A binder at this site had to cover small nonpolar side chains and exposed backbone while accommodating the charged residues around them. The target was a plasmid transfer protein from Bifidobacteriaceae, or possibly one domain of it, and the binder was a helical protein of 84 residues. Every structure described here, like every gain, loss or lack of change, was estimated by computation rather than measured.

Target sequence: MIWPRHKHIEPGSRYVLGSEIANPKIDISVPRTAHLAIIGESNSGKSSVLANLISQEVAAGGEVWFIDLKTGMEAENYAQVLNRKAYDLDEAEALLTDFNAGVDTRAEQWRGKLRSLNDAQAPHRLLVIDEAADMIRSGANKKKSDACVELVRSALSRSRALNCTVVVATQNPRVSTSLPYRSLLLTTLALRLNSKSEAVMAMGEDAVRRGARPWQIPFNRPGDGYLWDAETNSVRFIHVPFVTDDEIHALRRVGGDGDGRSDSDSPVPATPPTSDNRGLLRRPLLRCEMRDENV

Starting binder: MLAQLEQLLEVVEAFLELVKKDRRFARAARRLIRRLRRAVRAQRRIEAAGRENDPAIRREYYREKRRLIREYIRLKFARRRRRS

Predicted structure:
């Protein structure tokens, strides 16, 4: 008996972002494999969009890797569920290198066997880059900044068929100072922006021509936004619901204590044995390194 | 496979704590938790028998996981619409 070759749309293969404002019974979703740009001014609801994506990824049993180059405060809200995190350019470069290596490994394993993967072949891996503009640096940090940007560009170009997805969030829609890889992000959620000019930078002229008006979103409507899909030339006006810190902190991973071995059998050097008995607790997120059990 | 169902169960149990004062959502969350616990027990037996890679068993696993996740997401978004 051979596998059926019918296309199968897996449940949890889409993120529900919110609901259509004109028709709130209609849920609006995007494929989990679609790279997404989330662009909006401060307090426009970007953090609730990220929280909704991350909570759905955790529920689906996928991985969440998080780059927070501003203060780390946003990433720490998810510490109990993150598989990888980076708070500076060195950590981001290492994280991005590993993300791309994971894409390579999946490609080597599956090329010639499937044209695209889903959760049945490998767990979905969601990379979140919060405030993408903070990766763009000048001066002494420019080489490292450029290296990180090229790793993001590589991931965006190569990862969609391999069940790895990149989501970037920023308040700055400009290519040169925030999103140099902008053209590789074909799905955009534009929350409140300050002007038509910013909307065009964020979504392109076609989205604005087709009715996207993020500069007309009232200040008291965080979570309202225009979803643009460049592949279908569609604009949807949606509301993304607010997520409280309590809801974020209630997220859990199985095992409670985390074992740090999140993706494959790449054992980091074990933490020194717990011979230090002065009460310093070990890794809350470190998974057991013991052996080849797939969790 | 088993760990992913256990992960979803943990998520829904945390959701129940958030909605426990709203009888309608708490009841729905408890129903989903019961289904998840049954699914976890069944999957534990399958993996103890070494049968988790049987194609029919994998197909049923992903089908049931799909339905359980969809139910959780619907509850989560329906509750948030009422709060907003």
């Amino acid at each position: 008996m051979i596998w059926p070759r019918h296309k199968h749309i897996e449940p949890g293969s889409r993120y529900v972002l919110g609901s259509e404002i004109a028709n709130p019974k209609i849920d609006i979703s995007v494929p989990r494999t679609a790279h997404l740009a989330i662009i909006g001014e401060s307090n426009s609801g970007k953090s609730s969009v990220l929280a909704n994506l991350i909570s759905q990824e955790v529920a689906a049993g996928g991985e969440v890797w998080f780059i927070d180059l501003k203060t780390g405060m946003e990433a720490e809200n998810y510490a109990q569920v993150l598989n990888r995190k980076a708070y500076d350019l060195d950590e981001a470069e290492a994280l991005l290198t590993d993300f791309n290596a994971g894409v390579d490994t999946r490609a080597e394993q599956w090329r010639g066997k499937l044209r695209s993967l889903n959760d049945a072949q490998a767990p979905h891996r969601l990379l979140v880059i919060d405030e993408a503009a903070d990766m763009i640096r000048s001066g002494a940090n420019k080489k490292k900044s450029d290296a990180c940007v090229e790793l993001v560009r590589s991931a965006l170009s190569r990862s969609r068929a391999l069940n790895c997805t990149v989501v970037v969030a920023t308040q700055n829609p400009r290519v040169s100072t925030s999103l140099p890889y902008r053209s590789l992000l074909l799905t955009t959620l534009a929350l409140r922006l300050n002007s038509k000019s910013e909307a065009v930078m964020a979504m392109g002229e076609d989205a604005v021509r087709r009715g996207a008006r993020p500069w007309q979103i009232p200040f008291n409507r965080p979570g309202d936004g225009y979803l643009w899909d460049a592949e279908t030339n569609s604009v949807r006006f949606i509301h993304v619901p607010f997520v409280t810190d309590d809801e974020i902190h209630a997220l859990r991973r199985v095992g409670g204590d985390g074992d740090g071995r999140s993706d494959s059998d790449s054992p980091v050097p074990a933490t020194p044995p717990t011979s230090d008995n002065r009460g310093l607790l070990r890794r809350p997120l470190l998974r057991c390194e013991m052996r080849d059990e797939n969790v | 496979m088993l760990a992913q169902l256990e992960q979803l169960l943990e998520v829904v149990e945390a959701f129940l704590e958030l909605v426990k004062k709203d009888r309608r959502f708490a009841r729905a969350a408890r129903r989903l938790i019961r289904r998840l616990r049954r699914a976890v027990r069944a999957q534990r037996r399958i993996e103890a028998a070494g049968r988790e890679n049987d194609p029919a068993i994998r197909r049923e696993y992903y089908r049931e996981k799909r339905r359980l996740i969809r139910e959780y997401i619907r509850l989560k978004f329906a509750r948030r619409r009422r709060r907003s």

The binder initially met the target through helices 1 and 3. All substitutions were made in the binder, each time in the best design so far, called the parent sequence.

## Variant 1: positions 77 and 83

Helix 3 received methionine in place of Phe77 and glycine in place of Arg83. Phe77 had rested on target Val16, Leu17, Gly18 and Pro241, while Arg83 had no stable partner. The calculation disfavored the pair. No reliable placement of the binder emerged; losing the aromatic ring or putting flexible glycine in a helix could each have contributed.

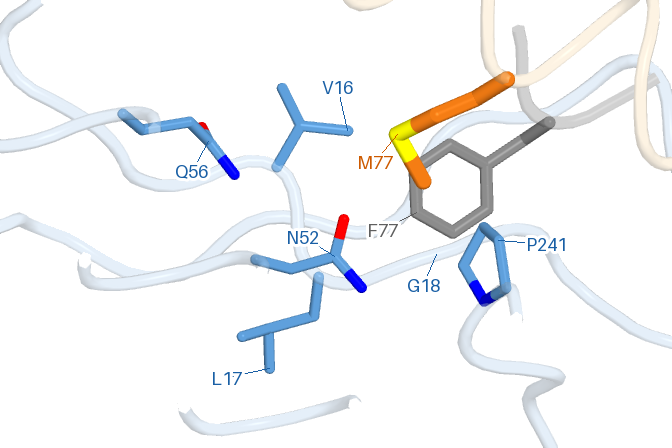
Methionine in place of Phe77 near target Val16, Leu17, Gly18 and Pro241, with the old side chain gray, the new one orange and target residues blue. Here and below, any dashes link polar atoms that lie close in one sampled model; a bond that most other predictions lack is treated as absent in the text.

## Variant 2: position 7

Glutamate in place of Gln7 altered a helix 1 residue that lay against target Val58 and Arg253 and hydrogen-bonded to the backbone of Arg252 and Val254. The modelled interaction got weaker, and the binder's position became uncertain. Glutamate has nearly glutamine's shape but cannot donate a hydrogen bond, which may have mattered beside this backbone.

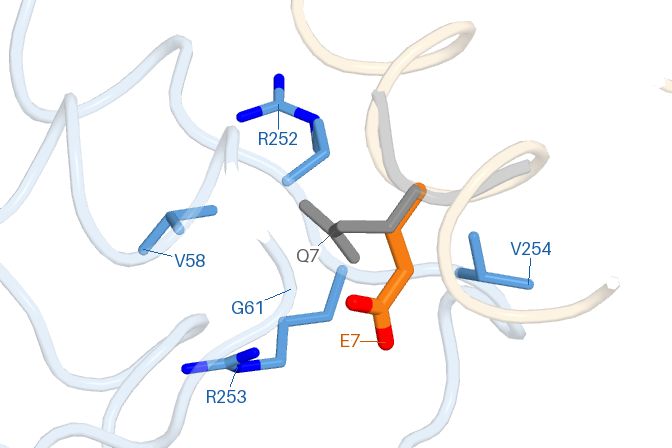
Glutamate in place of Gln7, overlaid on the parent pose beside target Val58, Arg252, Arg253 and Val254.

## Variant 3: positions 60 and 65

This variant put aspartate in place of Glu60 and histidine in place of Lys65, both in helix 3. Glu60 had made no lasting contact, and Lys65 had hydrogen-bonded to the backbone of target Ala60. The modelled interface improved, making this the parent sequence. Asp60 remained free, His65 only grazed Ala60, and binder Glu6 left target Val254 as the pose shifted. These contacts did not explain the gain.

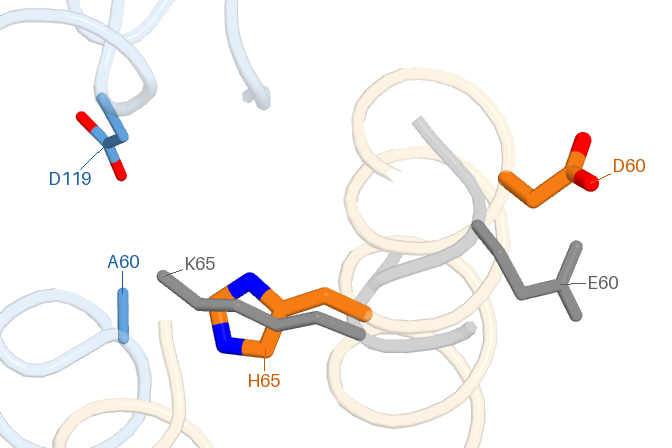
Histidine in place of Lys65 and aspartate in place of Glu60, with target Ala60 and Asp119.

## Variant 4: positions 8 and 58

Phenylalanine in place of Leu8 was paired with glutamate in place of Arg58. Leu8, in helix 1, had touched target Ala59, and Arg58, in helix 3, had hydrogen-bonded to the backbone of target Ala120. The calculation strongly disfavored this variant and gave no dependable arrangement. Crowding by the ring and loss of a hydrogen-bond donor were both plausible causes.

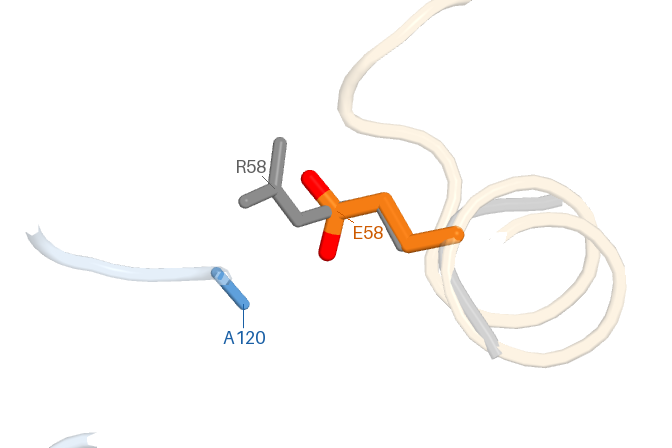
Glutamate in place of Arg58, overlaid on the parent pose near target Ala120.

## Variant 5: positions 14 and 77

Isoleucine in place of Ala14 enlarged a helix 1 residue touching target Ala250, while tyrosine in place of Phe77 added a hydroxyl to the ring over target Val16 and Pro241. The modelled interface deteriorated sharply. The new contacts could not be assigned with confidence, but either site may have lacked room for a larger side chain.

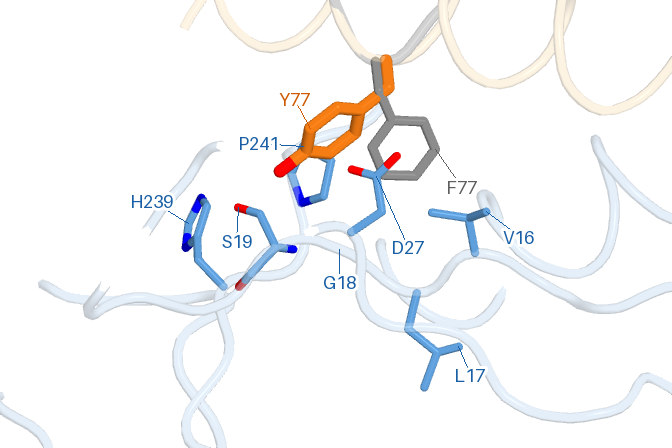
Tyrosine in place of Phe77, overlaid on the parent pose among target Val16, Gly18, Asp27 and Pro241.

## Variant 6: positions 77 and 80

Asparagine in place of Phe77 came with tyrosine in place of Arg80, one helical turn away. Both old residues had touched target Pro241; Arg80 had also contacted target Val243, hydrogen-bonded to Asn52 and formed a salt bridge with Glu247. The modelled interaction became much weaker, leaving no trustworthy pose. A small polar amide probably covered the nonpolar patch poorly, although its effect was not isolated.

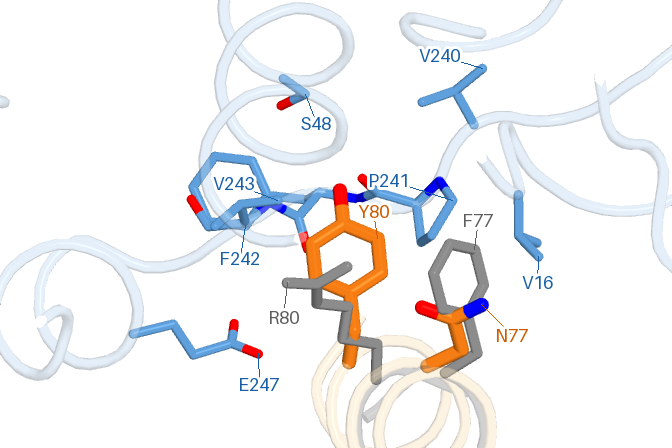
Asparagine in place of Phe77 and tyrosine in place of Arg80, overlaid on the parent pose near target Val16, Pro241, Val243 and Glu247.

## Variant 7: positions 4 and 62

The substitutions were arginine in place of Gln4 in helix 1 and phenylalanine in place of Tyr62 in helix 3. Gln4 had brushed target Ala60 and Asp119; Tyr62 had lain against target Asp119 and Ala120, hydrogen-bonding to the former's backbone. The calculation favored the pair, and both were kept. In a shifted pose, Arg4 contacted Asp119 and bonded to its backbone, while Phe62 preserved the ring's packing. Arginine may thus have taken over the role of the lost hydroxyl.

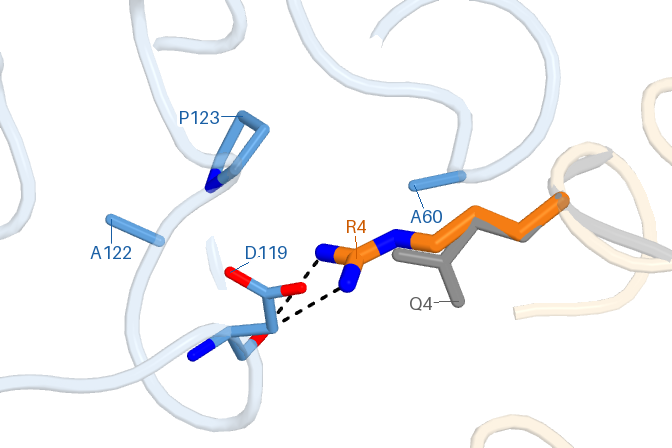
Arginine in place of Gln4 near target Ala60 and Asp119, with the old binder overlaid on the new pose.

## Variant 8: positions 70 and 79

Helix 3 took asparagine in place of Arg70, which had no regular partner, and tyrosine in place of Arg79, which had formed a salt bridge with target Glu247. The modelled interaction got stronger, and both substitutions entered the parent sequence. The binder shifted, but neither new residue held a contact, so the improvement had no evident local explanation.

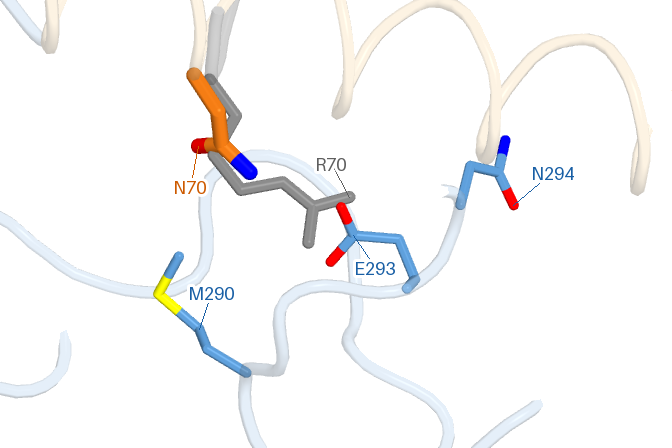
Asparagine in place of Arg70, with target Met290, Glu293 and Asn294.

## Variant 9: positions 7 and 8

Asparagine in place of Gln7 and arginine in place of Leu8 changed neighbors in helix 1. Gln7 had bonded to the target backbone at Arg252 and Val254, and Leu8 had covered target Ala59. The modelled interface deteriorated greatly, and the binder could not be placed reliably. The shorter amide may have fallen short of its partners, or arginine may have brought charge to a nonpolar contact.

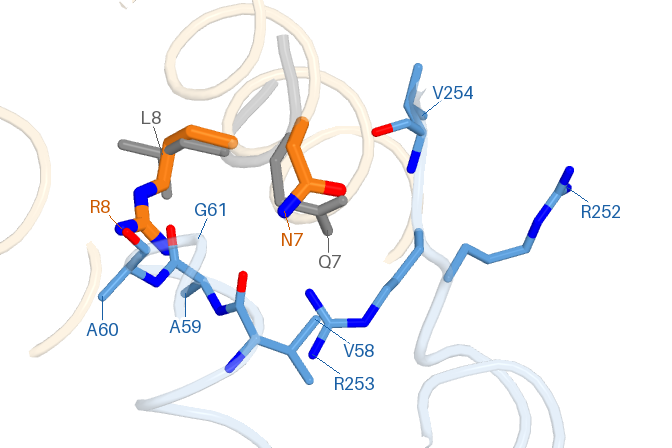
Asparagine in place of Gln7 and arginine in place of Leu8, overlaid on the parent pose near target Val58, Ala59, Arg252 and Val254.

## Variant 10: positions 58 and 62

Glutamine in place of Arg58 accompanied glutamate in place of Phe62. Arg58 had bonded to the backbone of target Ala120, and Phe62 had rested on target Asp119 and Ala120. The modelled interaction was about as strong as before, and the parent sequence stood. Gln58 had no stable contact, and Glu62 scarcely reached Ala120. As the binder shifted, its Arg4 and Lys76 lost hydrogen bonds, but its Gln7 gained one to the backbone of target Val58 and its Ile69 met target Ala59, perhaps compensating.

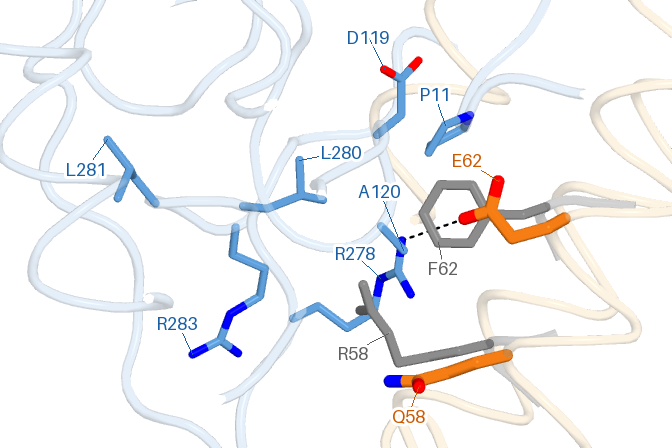
Glutamine in place of Arg58 and glutamate in place of Phe62, with target Asp119, Ala120, Leu281 and Arg283.

## Variant 11: positions 63 and 81

Glutamine in place of Arg63 and alanine in place of Arg81 removed two charges from helix 3. Only Arg81 had engaged the target consistently, through a salt bridge with Asp27. The calculation showed no real preference, and neither substitution was kept. Neither new residue held a contact in the shifted pose, suggesting that this salt bridge was dispensable.

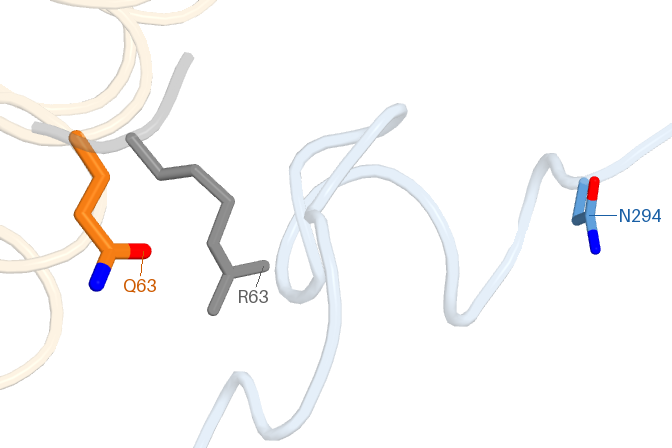
Glutamine in place of Arg63, with target Asn294.

## Variant 12: position 10

Leucine in place of Glu10 changed a helix 1 residue that had touched target Arg252 and Val254 and formed a salt bridge with that arginine. The modelled interface improved, and leucine was carried forward. With a shift in pose, Leu10 lay against target Arg252, Arg253 and Val254. Arginine has a hydrocarbon stem, and nonpolar packing along this stretch was probably worth more than the ion pair.

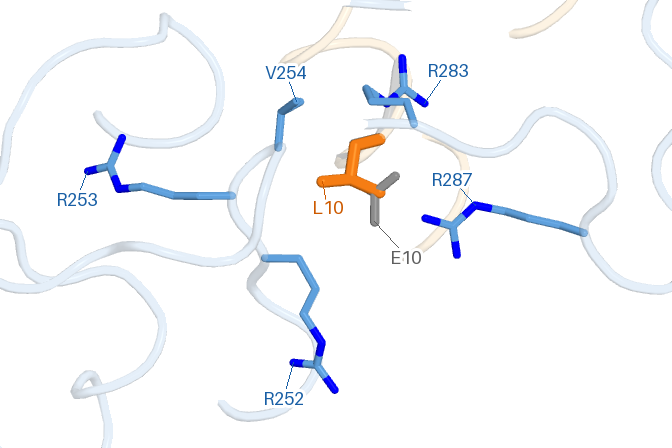
Leucine in place of Glu10 beside target Arg252, Arg253 and Val254, with the old binder overlaid on the new pose.

## Variant 13: position 13

Glutamine in place of Glu13 neutralized a helix 1 residue with no persistent target contact. The modelled interaction was essentially unchanged, so the parent sequence remained. The pose moved, but Gln13 also went without a partner, consistent with this charge mattering little.

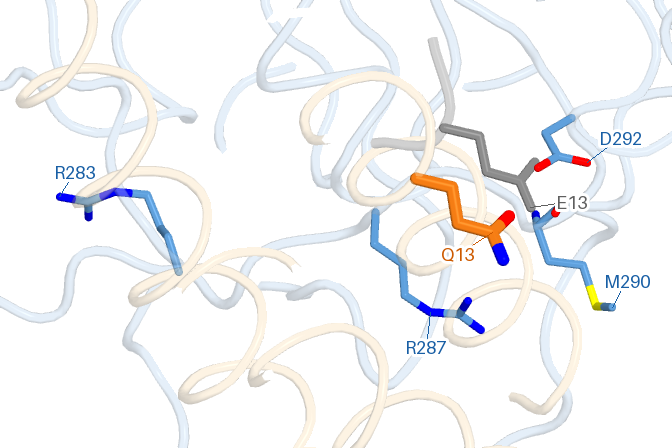
Glutamine in place of Glu13, with target Arg283, Arg287, Met290 and Asp292.

## Variant 14: position 23

Helix 2 received proline in place of Arg23, which had not engaged the target. The variant was neither favored nor disfavored by the calculation and was set aside. Pro23 stayed off the interface as the pose shifted. Proline often disrupts helices, but the model apparently tolerated it here.

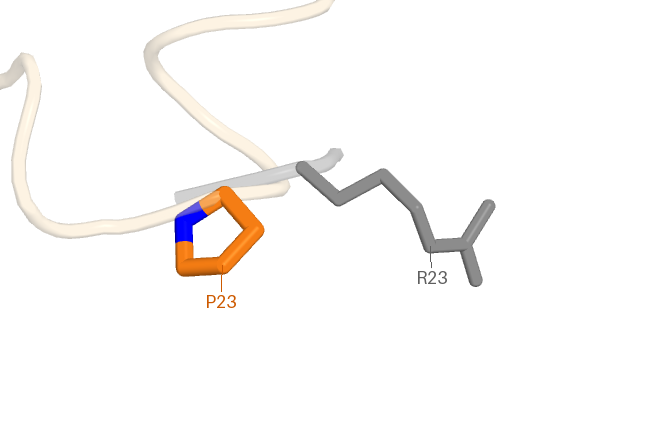
Proline in place of Arg23, with no target residue near enough to draw.

## Variant 15: position 77

Leucine in place of Phe77 was the sole change, at the contact with target Val16, Leu17, Gly18 and Pro241. The modelled interaction weakened. In the shifted pose, Leu77 reached only Val16, suggesting that hydrophobicity alone was insufficient and that the broad ring was needed to span the patch.

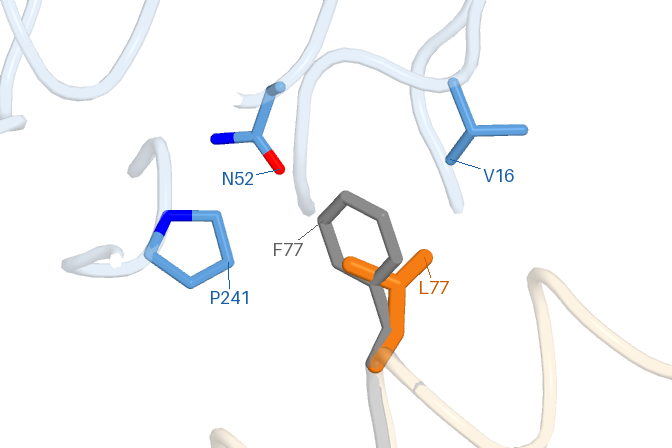
Leucine in place of Phe77 near target Val16, Asn52 and Pro241, with the old binder overlaid on the new pose.

## Variant 16: position 80

Phenylalanine in place of Arg80 replaced a residue that had touched target Pro241, hydrogen-bonded to Asn52 and paired with Glu247. The calculation favored it, and it joined the parent sequence. Phe80 retained only the Pro241 contact. Aromatic rings pack well against proline, but the binder also adopted a different pose, so the gain may have arisen partly elsewhere.

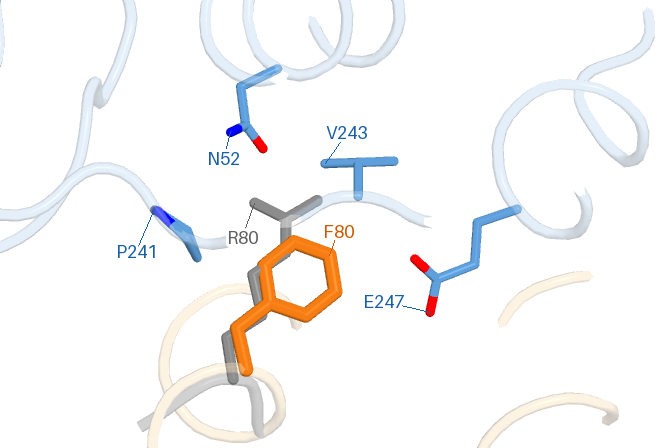
Phenylalanine in place of Arg80 near target Asn52, Pro241, Val243 and Glu247, with the old binder overlaid on the new pose.

## Variant 17: positions 4 and 58

Glutamine in place of Arg4 was combined with glutamine in place of Arg58. Arg4 had bonded to the backbone of target Asp119. Arg58 by now bonded to the target backbone at Ala120, Leu281 and Arg283, and lay against Arg282 and Arg283 despite their like charge. The modelled interface deteriorated. Gln4 only skimmed target Ala60 and Gly61, and Gln58 had no lasting partner, although binder Gln7 gained a bond to the backbone of target Val58. Lost reach probably mattered, but neither substitution was tested alone.

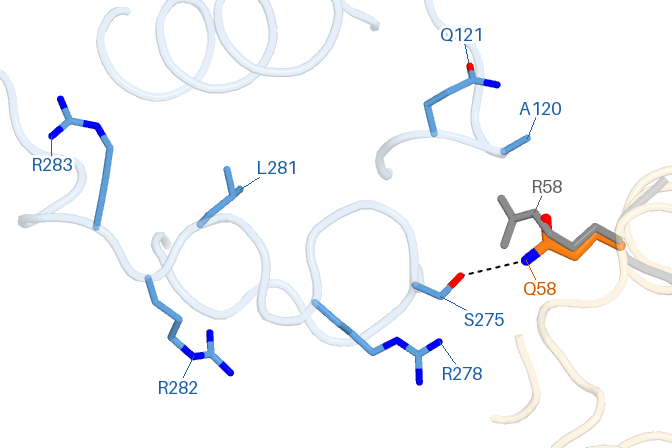
Glutamine in place of Arg58, with target Ala120, Leu281, Arg282 and Arg283.

## The resulting design and the site's preferences

Variant 16 was the best design, and the calculation favored it over the start by a wide margin. It carried the new residues Arg4, Leu10, Asp60, Phe62, His65, Asn70, Tyr79 and Phe80.

Its sequence: MLARLEQLLLVVEAFLELVKKDRRFARAARRLIRRLRRAVRAQRRIEAAGRENDPAIRRDYFREHRRLINEYIRLKFAYFRRRS

Its interface was predicted with confidence and included the target segment from Leu281 to Arg287. Some previously idle binder residues now had partners: Asp60 paired with target Arg287, Asn70 bonded to the backbone of target Gly12, and Arg83 paired with target Glu247.

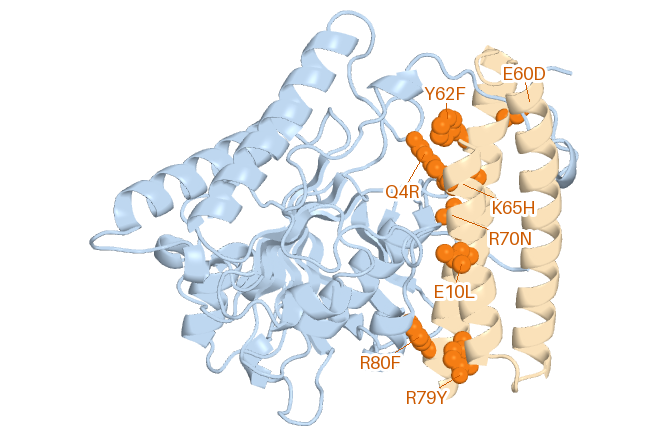
The whole final complex, with the target pale blue, the binder pale orange and side chains that differ from the start as orange spheres.

The predictions favored a binder with phenylalanine at position 77 spanning target Val16 and Pro241, and glutamine at position 7 reaching the target backbone at Arg252 and Val254. Single substitutions also supported nonpolar packing over salt bridges at two sites, with leucine at 10 and phenylalanine at 80. Evidence for arginine at 4 and phenylalanine at 62 beside target Asp119, and for leucine at 8 on target Ala59, came only from paired changes, and that for arginine at 58 was mixed. Binder positions 13, 23, 63 and 81 tolerated the changes tried. On these predictions, the changes to avoid were an acidic or shorter side chain at 7, a bulkier or charged one at 8, removal of both arginines at 4 and 58, and any of the tested replacements for Phe77.